# Tuning a minibinder against a carboxymuconolactone decarboxylase family protein

The target is a carboxymuconolactone decarboxylase family protein from Bacteroidota. Its binding site spans several helices and an N-terminal loop, mixing many lysines and arginines with nonpolar patches and some acidic residues.

Target sequence: MKDKPPKRFQQFTEKYPEIAKAYFELGEAVHKAGPLDDRTRALVKIAISGASRQEGGFHAHVRKARMLGISKEEIQHVVLLSLPTLGFPTMMMLLSWVDDVFDKD

The starting minibinder, 85 residues long: GETLFERLVDLIEEAAATEDPALKRERLLYALLAVDFASSNAPFAPHSDPDSPDYVSNAQANRLYDLLHEKFPDDPVFRRWLVAN

A model of the two together, with the target as the first chain:
């Protein structure tokens, strides 16, 4: 019989189950704390992860937004809004990260 | 499967095939967590070595999300995960 679960993730949740539980509860509390709708929250999370230059996190939020039906054009507009604050090279990098999710080469 | 990608596919398919609603929810939550940590979150991300069986590429991550959407498109646990995490 082969054990199929991801080892590093499984080790963390087994060793620190209270932390894992608390982390999910924090996300739920933050989600419920204000009036923004699901689409607005998804776009804001793309902006936050982009501003933080977190490629893996940015990709994940773009994928989640896509699954919610948010268009590539809407996501690109979020990235374009970063230009006056983050600068042209960072904005172009973020556009390339959007392409990583939507392009099917 | 033996790779992390294959294990993640198996987790998703096991959740999809589960008939008992409470167990299905539990299995789906675990699969969603595993996908998050395997594809996006350091320090729990697999190694970045593309030759490692624990490496999950961008293309593989896209396929995992496509599979989740195929199996659970309107599932309230999946939909909540998309916005809460």
């Amino acid at each position: 019989m082969k054990d199929k679960p991801p080892k590093r993730f499984q080790q963390f949740t087994e060793k620190y189950p209270e932390i894992a539980k608390a982390y999910f509860e924090l996300g739920e509390a933050v989600h419920k704390a204000g009036p923004l709708d699901d689409r607005t929250r998804a776009l804001v999370k793309i902006a936050i992860s982009g501003a933080s230059r977190q490629e893996g996190g940015f990709h994940a939020h773009v994928r989640k937004a896509r699954m919610l039906g948010i268009s590539k054009e809407e996501i690109q507009h979020v990235v374009l809004l970063s230009l006056p604050t983050l600068g042209f090279p960072t904005m172009m990098m973020l556009l390339s990260w959007v392409d990583d999710v939507f392009d099917k080469d | 499967g033996e790779t992390l990608f294959e294990r993640l596919v198996d987790l998703i398919e096991e959740a999809a095939a589960t008939e008992d609603p409470a167990l299905k929810r539990e299995r789906l939550l675990y699969a969603l967590l595993a996908v998050d940590f395997a594809s996006s979150n350091a320090p729990f991300a697999p190694h970045s070595d593309p030759d490692s069986p624990d490496y999950v590429s961008n293309a593989q991550a896209n396929r995992l999300y496509d599979l989740l959407h195929e199996k659970f498109p309107d599932d309230p646990v999946f939909r909540r995960w998309l916005v809460a995490n």

Each variant is built on and compared with the best design so far, called the parent. All structures and outcomes come from computation, not from experiment.

## 1. L33R

L33R, in the binder's second helix, is predicted to strengthen binding. Leucine and arginine both rest against the target's Phe9 and Phe24, so the contacts alone don't explain the gain. One possibility is that arginine's flat, positively charged tip suits these aromatic rings. This variant becomes the parent.

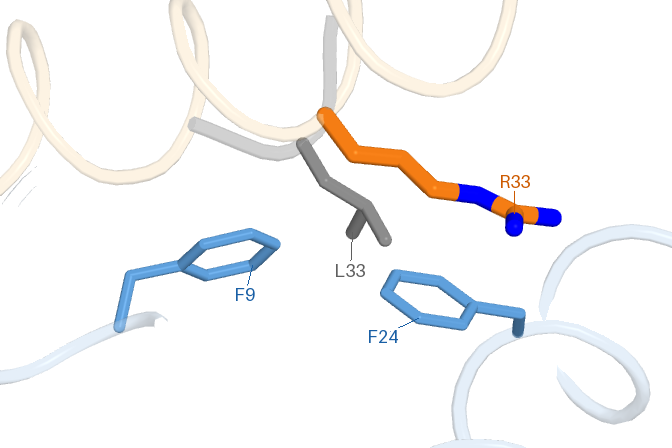
L33R, with the old side chain in gray, the new one in orange and the target's Phe9 and Phe24 in blue. Only one of the repeated predictions is pictured each time, with dashes for its possible hydrogen bonds; only those that persist from model to model count as bonds in the text.

## 2. S39D and S40Y

Together, S39D and S40Y are expected to enhance affinity greatly. The two serines, also in the second helix, only graze the target. Asp39 now meets the target's Ala60 and forms a salt bridge with its Arg63, while Tyr40 covers its Gly57 and Ala60. Nearby, binder Pro43 settles against target Glu55 and Gly56.

Such small target residues plausibly leave room for a ring, with the charge pair securing its edge, though neither edit is tested alone. Both are carried forward.

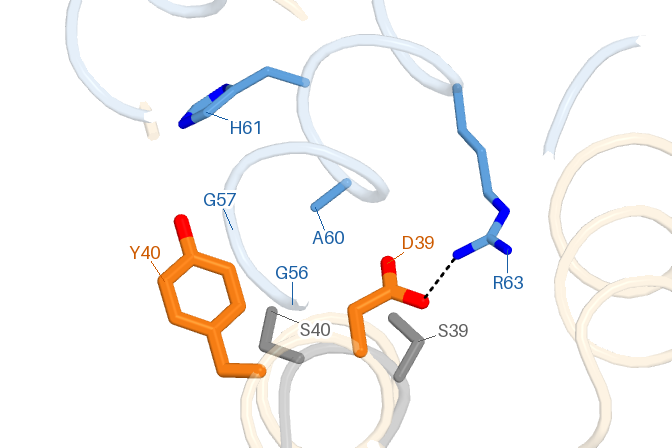
S39D and S40Y beside the target's Gly56, Gly57, Ala60, His61 and Arg63.

## 3. A61M

With A61M in the third helix, the design ranks about level with the parent. Alanine already touches the target's Arg63, and the longer methionine finds no additional partner. The parent stays.

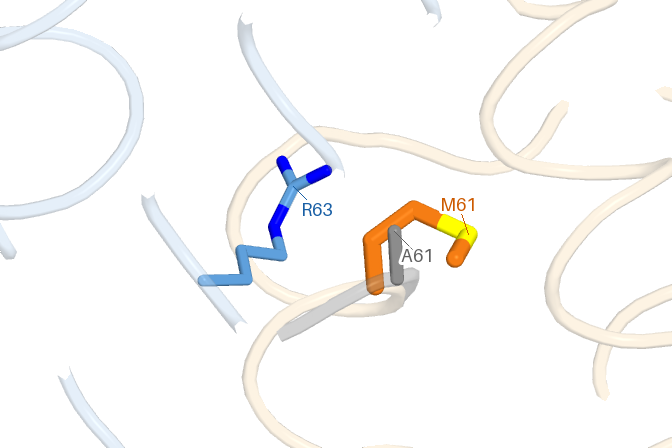
A61M next to the target's Arg63.

## 4. A84V

A84V, in the binder's C-terminal tail, leaves predicted affinity about the same. Valine keeps the contact with target His31 and the backbone hydrogen bond to target Lys45, and also reaches the target's Gly27 and Glu28. Meanwhile, binder Arg80 stops leaning on that histidine, which may offset the extra coverage. The parent is unchanged.

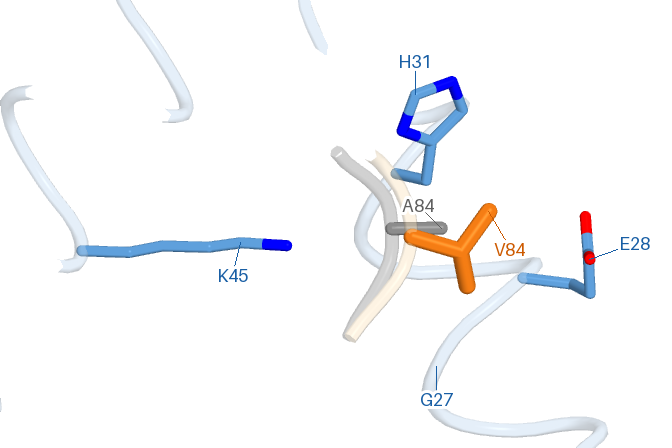
A84V among the target's Gly27, Glu28, His31 and Lys45.

## 5. H47Y

H47Y is predicted to make little difference to binding. From the loop after the second helix, either ring only brushes the target's Arg8. The parent is retained.

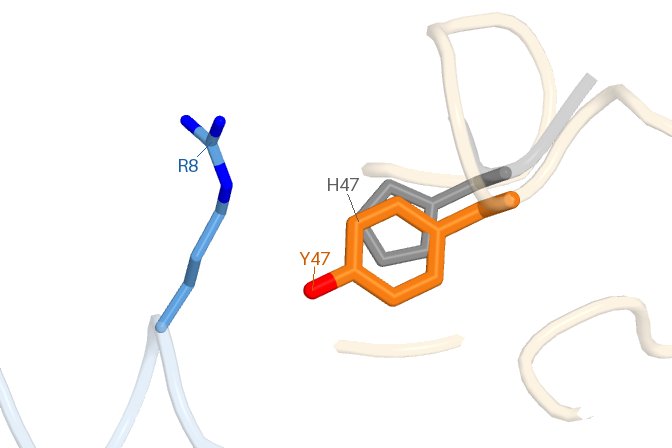
H47Y near the target's Arg8.

## 6. D39Y and N58D

The variant with D39Y and N58D is expected to be a much weaker binder. Tyr39 lies against the target's Gly56 and Ala60 but gives up the salt bridge to its Arg63, and binder Pro43 loses its contacts.

In the third helix, Asp58 pairs with target Arg63 and Lys104, yet also brings a negative charge close to target Asp100. Either that repulsion or the loss of binder Asp39 could outweigh the new salt bridges. Both edits are dropped.

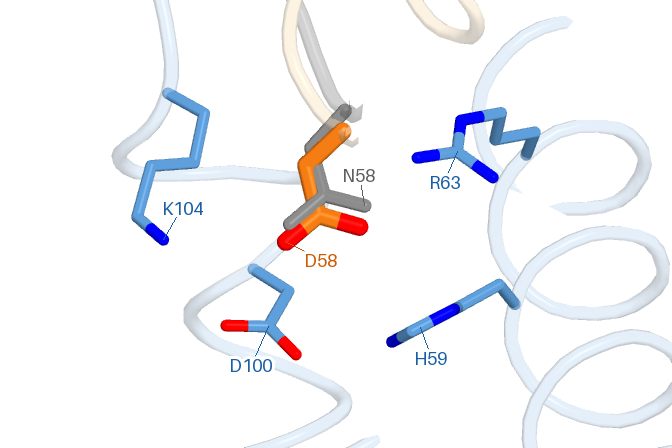
N58D with the target's His59, Arg63, Asp100 and Lys104.

## 7. D66H

Predicted binding holds steady with D66H. This third-helix position trades a salt bridge to target Arg66 for a hydrogen bond to target Asp105, while binder Asp54 gains a salt bridge to target Arg8. The changes may roughly cancel, and the parent stays.

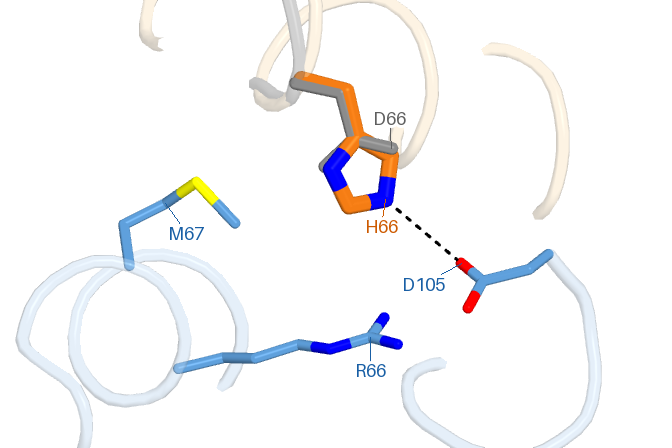
D66H beside the target's Arg66, Met67 and Asp105.

## 8. N62Y and R80N

Combining N62Y and R80N is predicted to destabilize the complex severely. In the third helix, Asn62 hydrogen-bonds to the target's Arg63 and the backbone of its Val101; tyrosine loses both bonds and leans on target Arg66 instead. In the fourth helix, Arg80 forms a salt bridge with target Glu28 and a hydrogen bond with target His31; the shorter, neutral asparagine offers only a hydrogen bond to the glutamate.

Either loss of polar pairing could be responsible, and neither edit is kept.

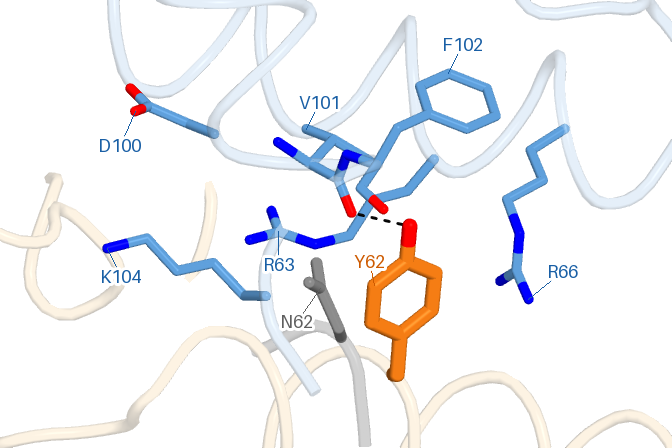
N62Y among the target's Arg63, Arg66, Asp100 and Val101.

## 9. F37D

F37D, in the second helix, ranks about the same as the parent. Phenylalanine touches the target's Arg8 and Phe9, and aspartate keeps only the latter contact. Tolerance of so drastic a swap suggests that the binder's ring contributes little. The edit is not adopted.

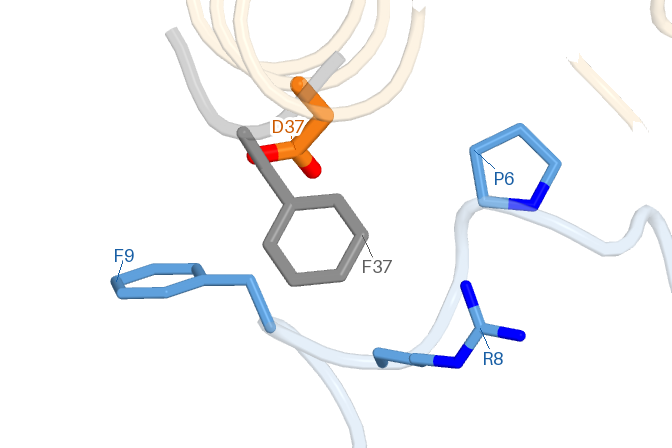
F37D near the target's Pro6, Arg8 and Phe9.

## 10. A38V, H47Y and A84V

A38V, H47Y and A84V together are predicted to stabilize the complex. Ala38, in the second helix, has no steady partner, whereas Val38 and Tyr47 both meet the target's Pro6. Val84 again extends to target Gly27 and Glu28. Binder Glu2 also gains a salt bridge to target Lys4, and binder Arg7 adds hydrogen bonds to the target's N-terminal backbone.

H47Y and A84V each changed little alone, so the gain may come from A38V or from cooperation, perhaps with valine and tyrosine enclosing the nonpolar proline ring. All three edits enter the new parent.

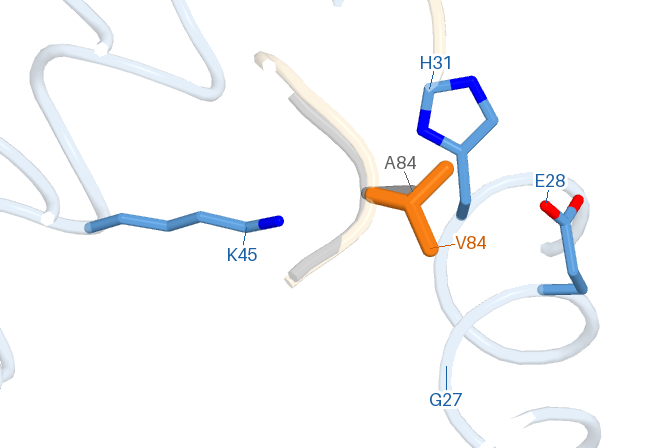
A84V with the target's Gly27, Glu28, His31 and Lys45.

## 11. A34S, D39E and A61M

Expected affinity is essentially unchanged by A34S, D39E and A61M. Glu39 preserves the salt bridge to target Arg63, suggesting that an acid of either length can serve. Ser34 touches target Pro6 and Met61 meets target Arg63, but the binder's Glu2 and Asp10 lose their salt bridges to target Lys4. The parent stays.

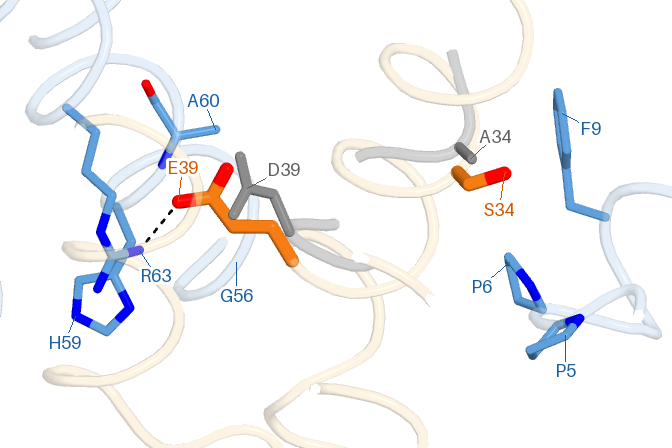
D39E and A34S with the target's Pro5, Pro6, Phe9, Ala60 and Arg63.

## 12. E2L and R7P

E2L and R7P, near the binder's N-terminus, are predicted to leave binding much as it is. Leu2 loses the salt bridge to target Lys4. Pro7 sits against target Pro5 but cannot donate arginine's hydrogen bonds to the target's backbone.

Those interactions may be dispensable, or new contacts from binder Tyr30 and Ala34 may compensate. Neither edit is carried forward.

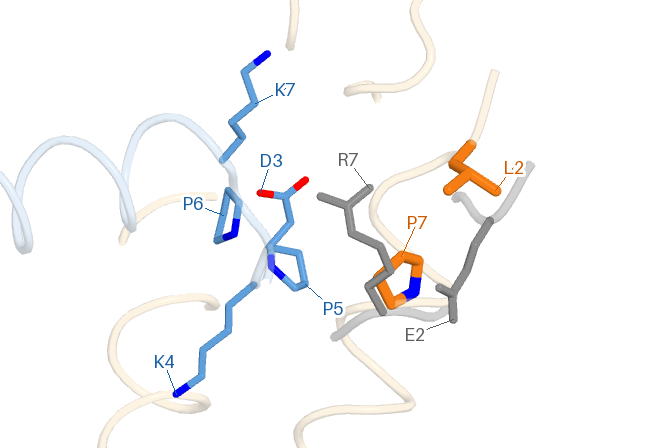
R7P and E2L along the target's Asp3, Lys4, Pro5, Pro6 and Lys7.

## 13. R33V, A34M and Y65K

With R33V, A34M and Y65K, the design ranks far lower. The short Val33 no longer reaches the target's Phe9 and Phe24, and Met34 finds no steady partner. In the third helix, Lys65 keeps tyrosine's contacts with target Arg63, Lys64 and Met67, but adds positive charge to an already basic patch.

Both the uncovered rings and the charge mismatch are plausible causes. All three edits are discarded.

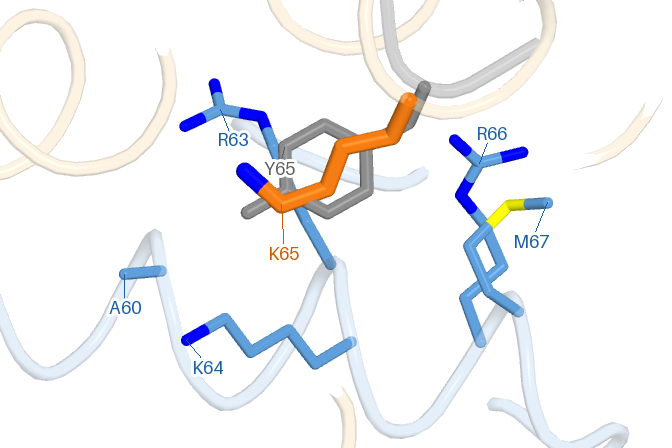
Y65K beside the target's Ala60, Arg63, Lys64, Arg66 and Met67.

## 14. L4Y and V83T

L4Y with V83T is expected to reduce affinity. In the first helix, Leu4 fits against target Pro6, which tyrosine hardly reaches. In the fourth, Thr83 retains valine's backbone hydrogen bonds and its contacts with target Asp38 and Leu68, but no longer nestles against target His31.

A hydroxyl may suit that partly nonpolar spot poorly, although the two edits cannot be separated. The parent is retained.

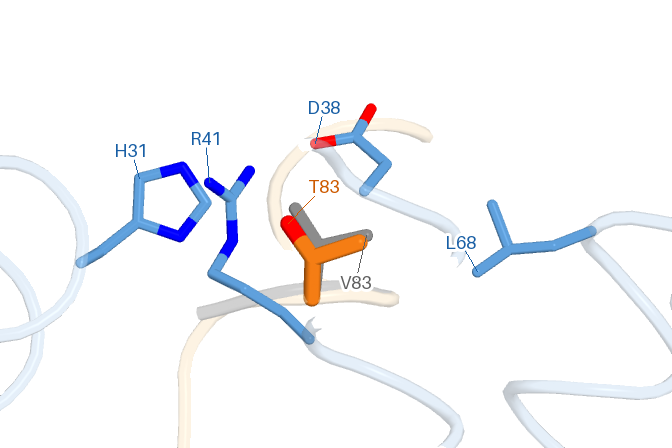
V83T among the target's His31, Asp38, Arg41 and Leu68.

## 15. A34P

A34P is predicted to weaken binding. Proline makes closer contact than alanine with the target's Pro5 and Pro6, but binder Glu2 loses its salt bridge and binder Arg7 loses hydrogen bonds to the target's backbone. Proline lacks the amide hydrogen that a helix relies on, so it may distort the second helix. The edit is dropped.

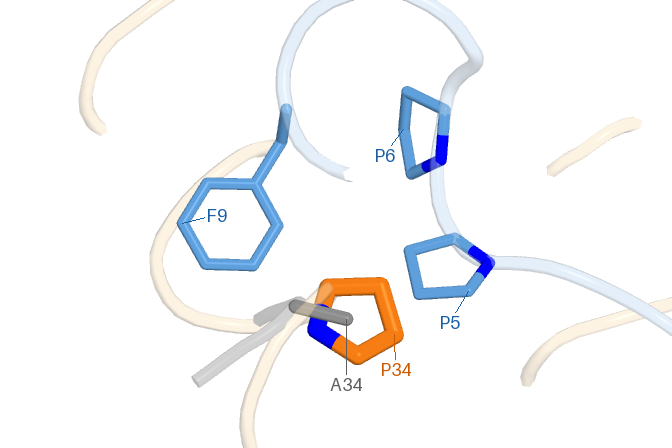
A34P next to the target's Pro5, Pro6 and Phe9.

## 16. R7Y, R33Y and Y47R

R7Y, R33Y and Y47R give a variant that is expected to be a weaker binder. Tyr7 exchanges hydrogen bonds to the target's backbone for contact with its Pro5. Tyr33 touches the target's Phe9 but not its Phe24, and Arg47 lets go of its Pro6.

Losing binder Arg7 was tolerated in variant 12, which hints that the other two edits matter more, without proving it. The parent stays.

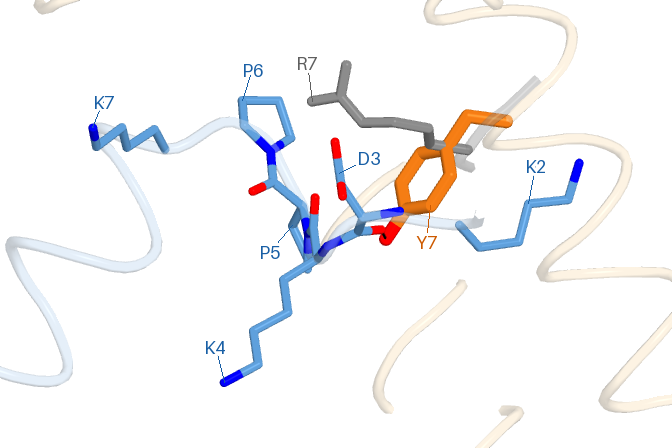
R7Y along the target's N-terminal stretch from Lys2 to Lys7.

## The resulting design

The best design is variant 10, which carries L33R, A38V, S39D, S40Y, H47Y and A84V and is expected to be a much stronger binder than the start.

Its sequence: GETLFERLVDLIEEAAATEDPALKRERLLYALRAVDFVDYNAPFAPYSDPDSPDYVSNAQANRLYDLLHEKFPDDPVFRRWLVVN

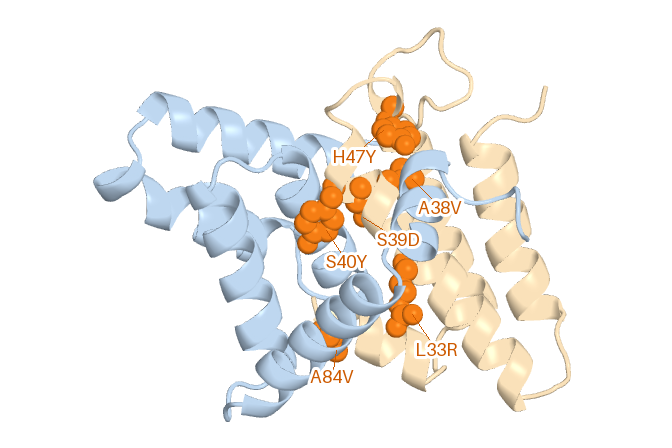
The whole final complex, with the target in pale blue, the binder in pale orange and side chains that differ from the start as orange spheres.

## What this target wants from a binder

The predictions favor a second helix that engages several patches. At binder position 33, arginine is preferred to leucine against the target's Phe9 and Phe24. The largest gain pairs an acid at 39, facing target Arg63, with tyrosine at 40, covering target Gly57 and Ala60. Valine at 38 and tyrosine at 47, both on target Pro6, are favored as a set with valine at 84.

With less certainty, because the edits came in groups, the predictions support keeping the binder's hydrogen-bonding Asn62, aromatic Tyr65, positively charged Arg80 and nonpolar Leu4 and Val83. Binder positions 37, 61 and 66 tolerate the swaps tried.

They argue against proline at binder position 34, and probably against a short side chain at 33, a positive charge at 65 or an acid at 58 beside target Asp100. Although the site is rich in basic residues, an added acid appears to help only where its immediate neighbors suit it.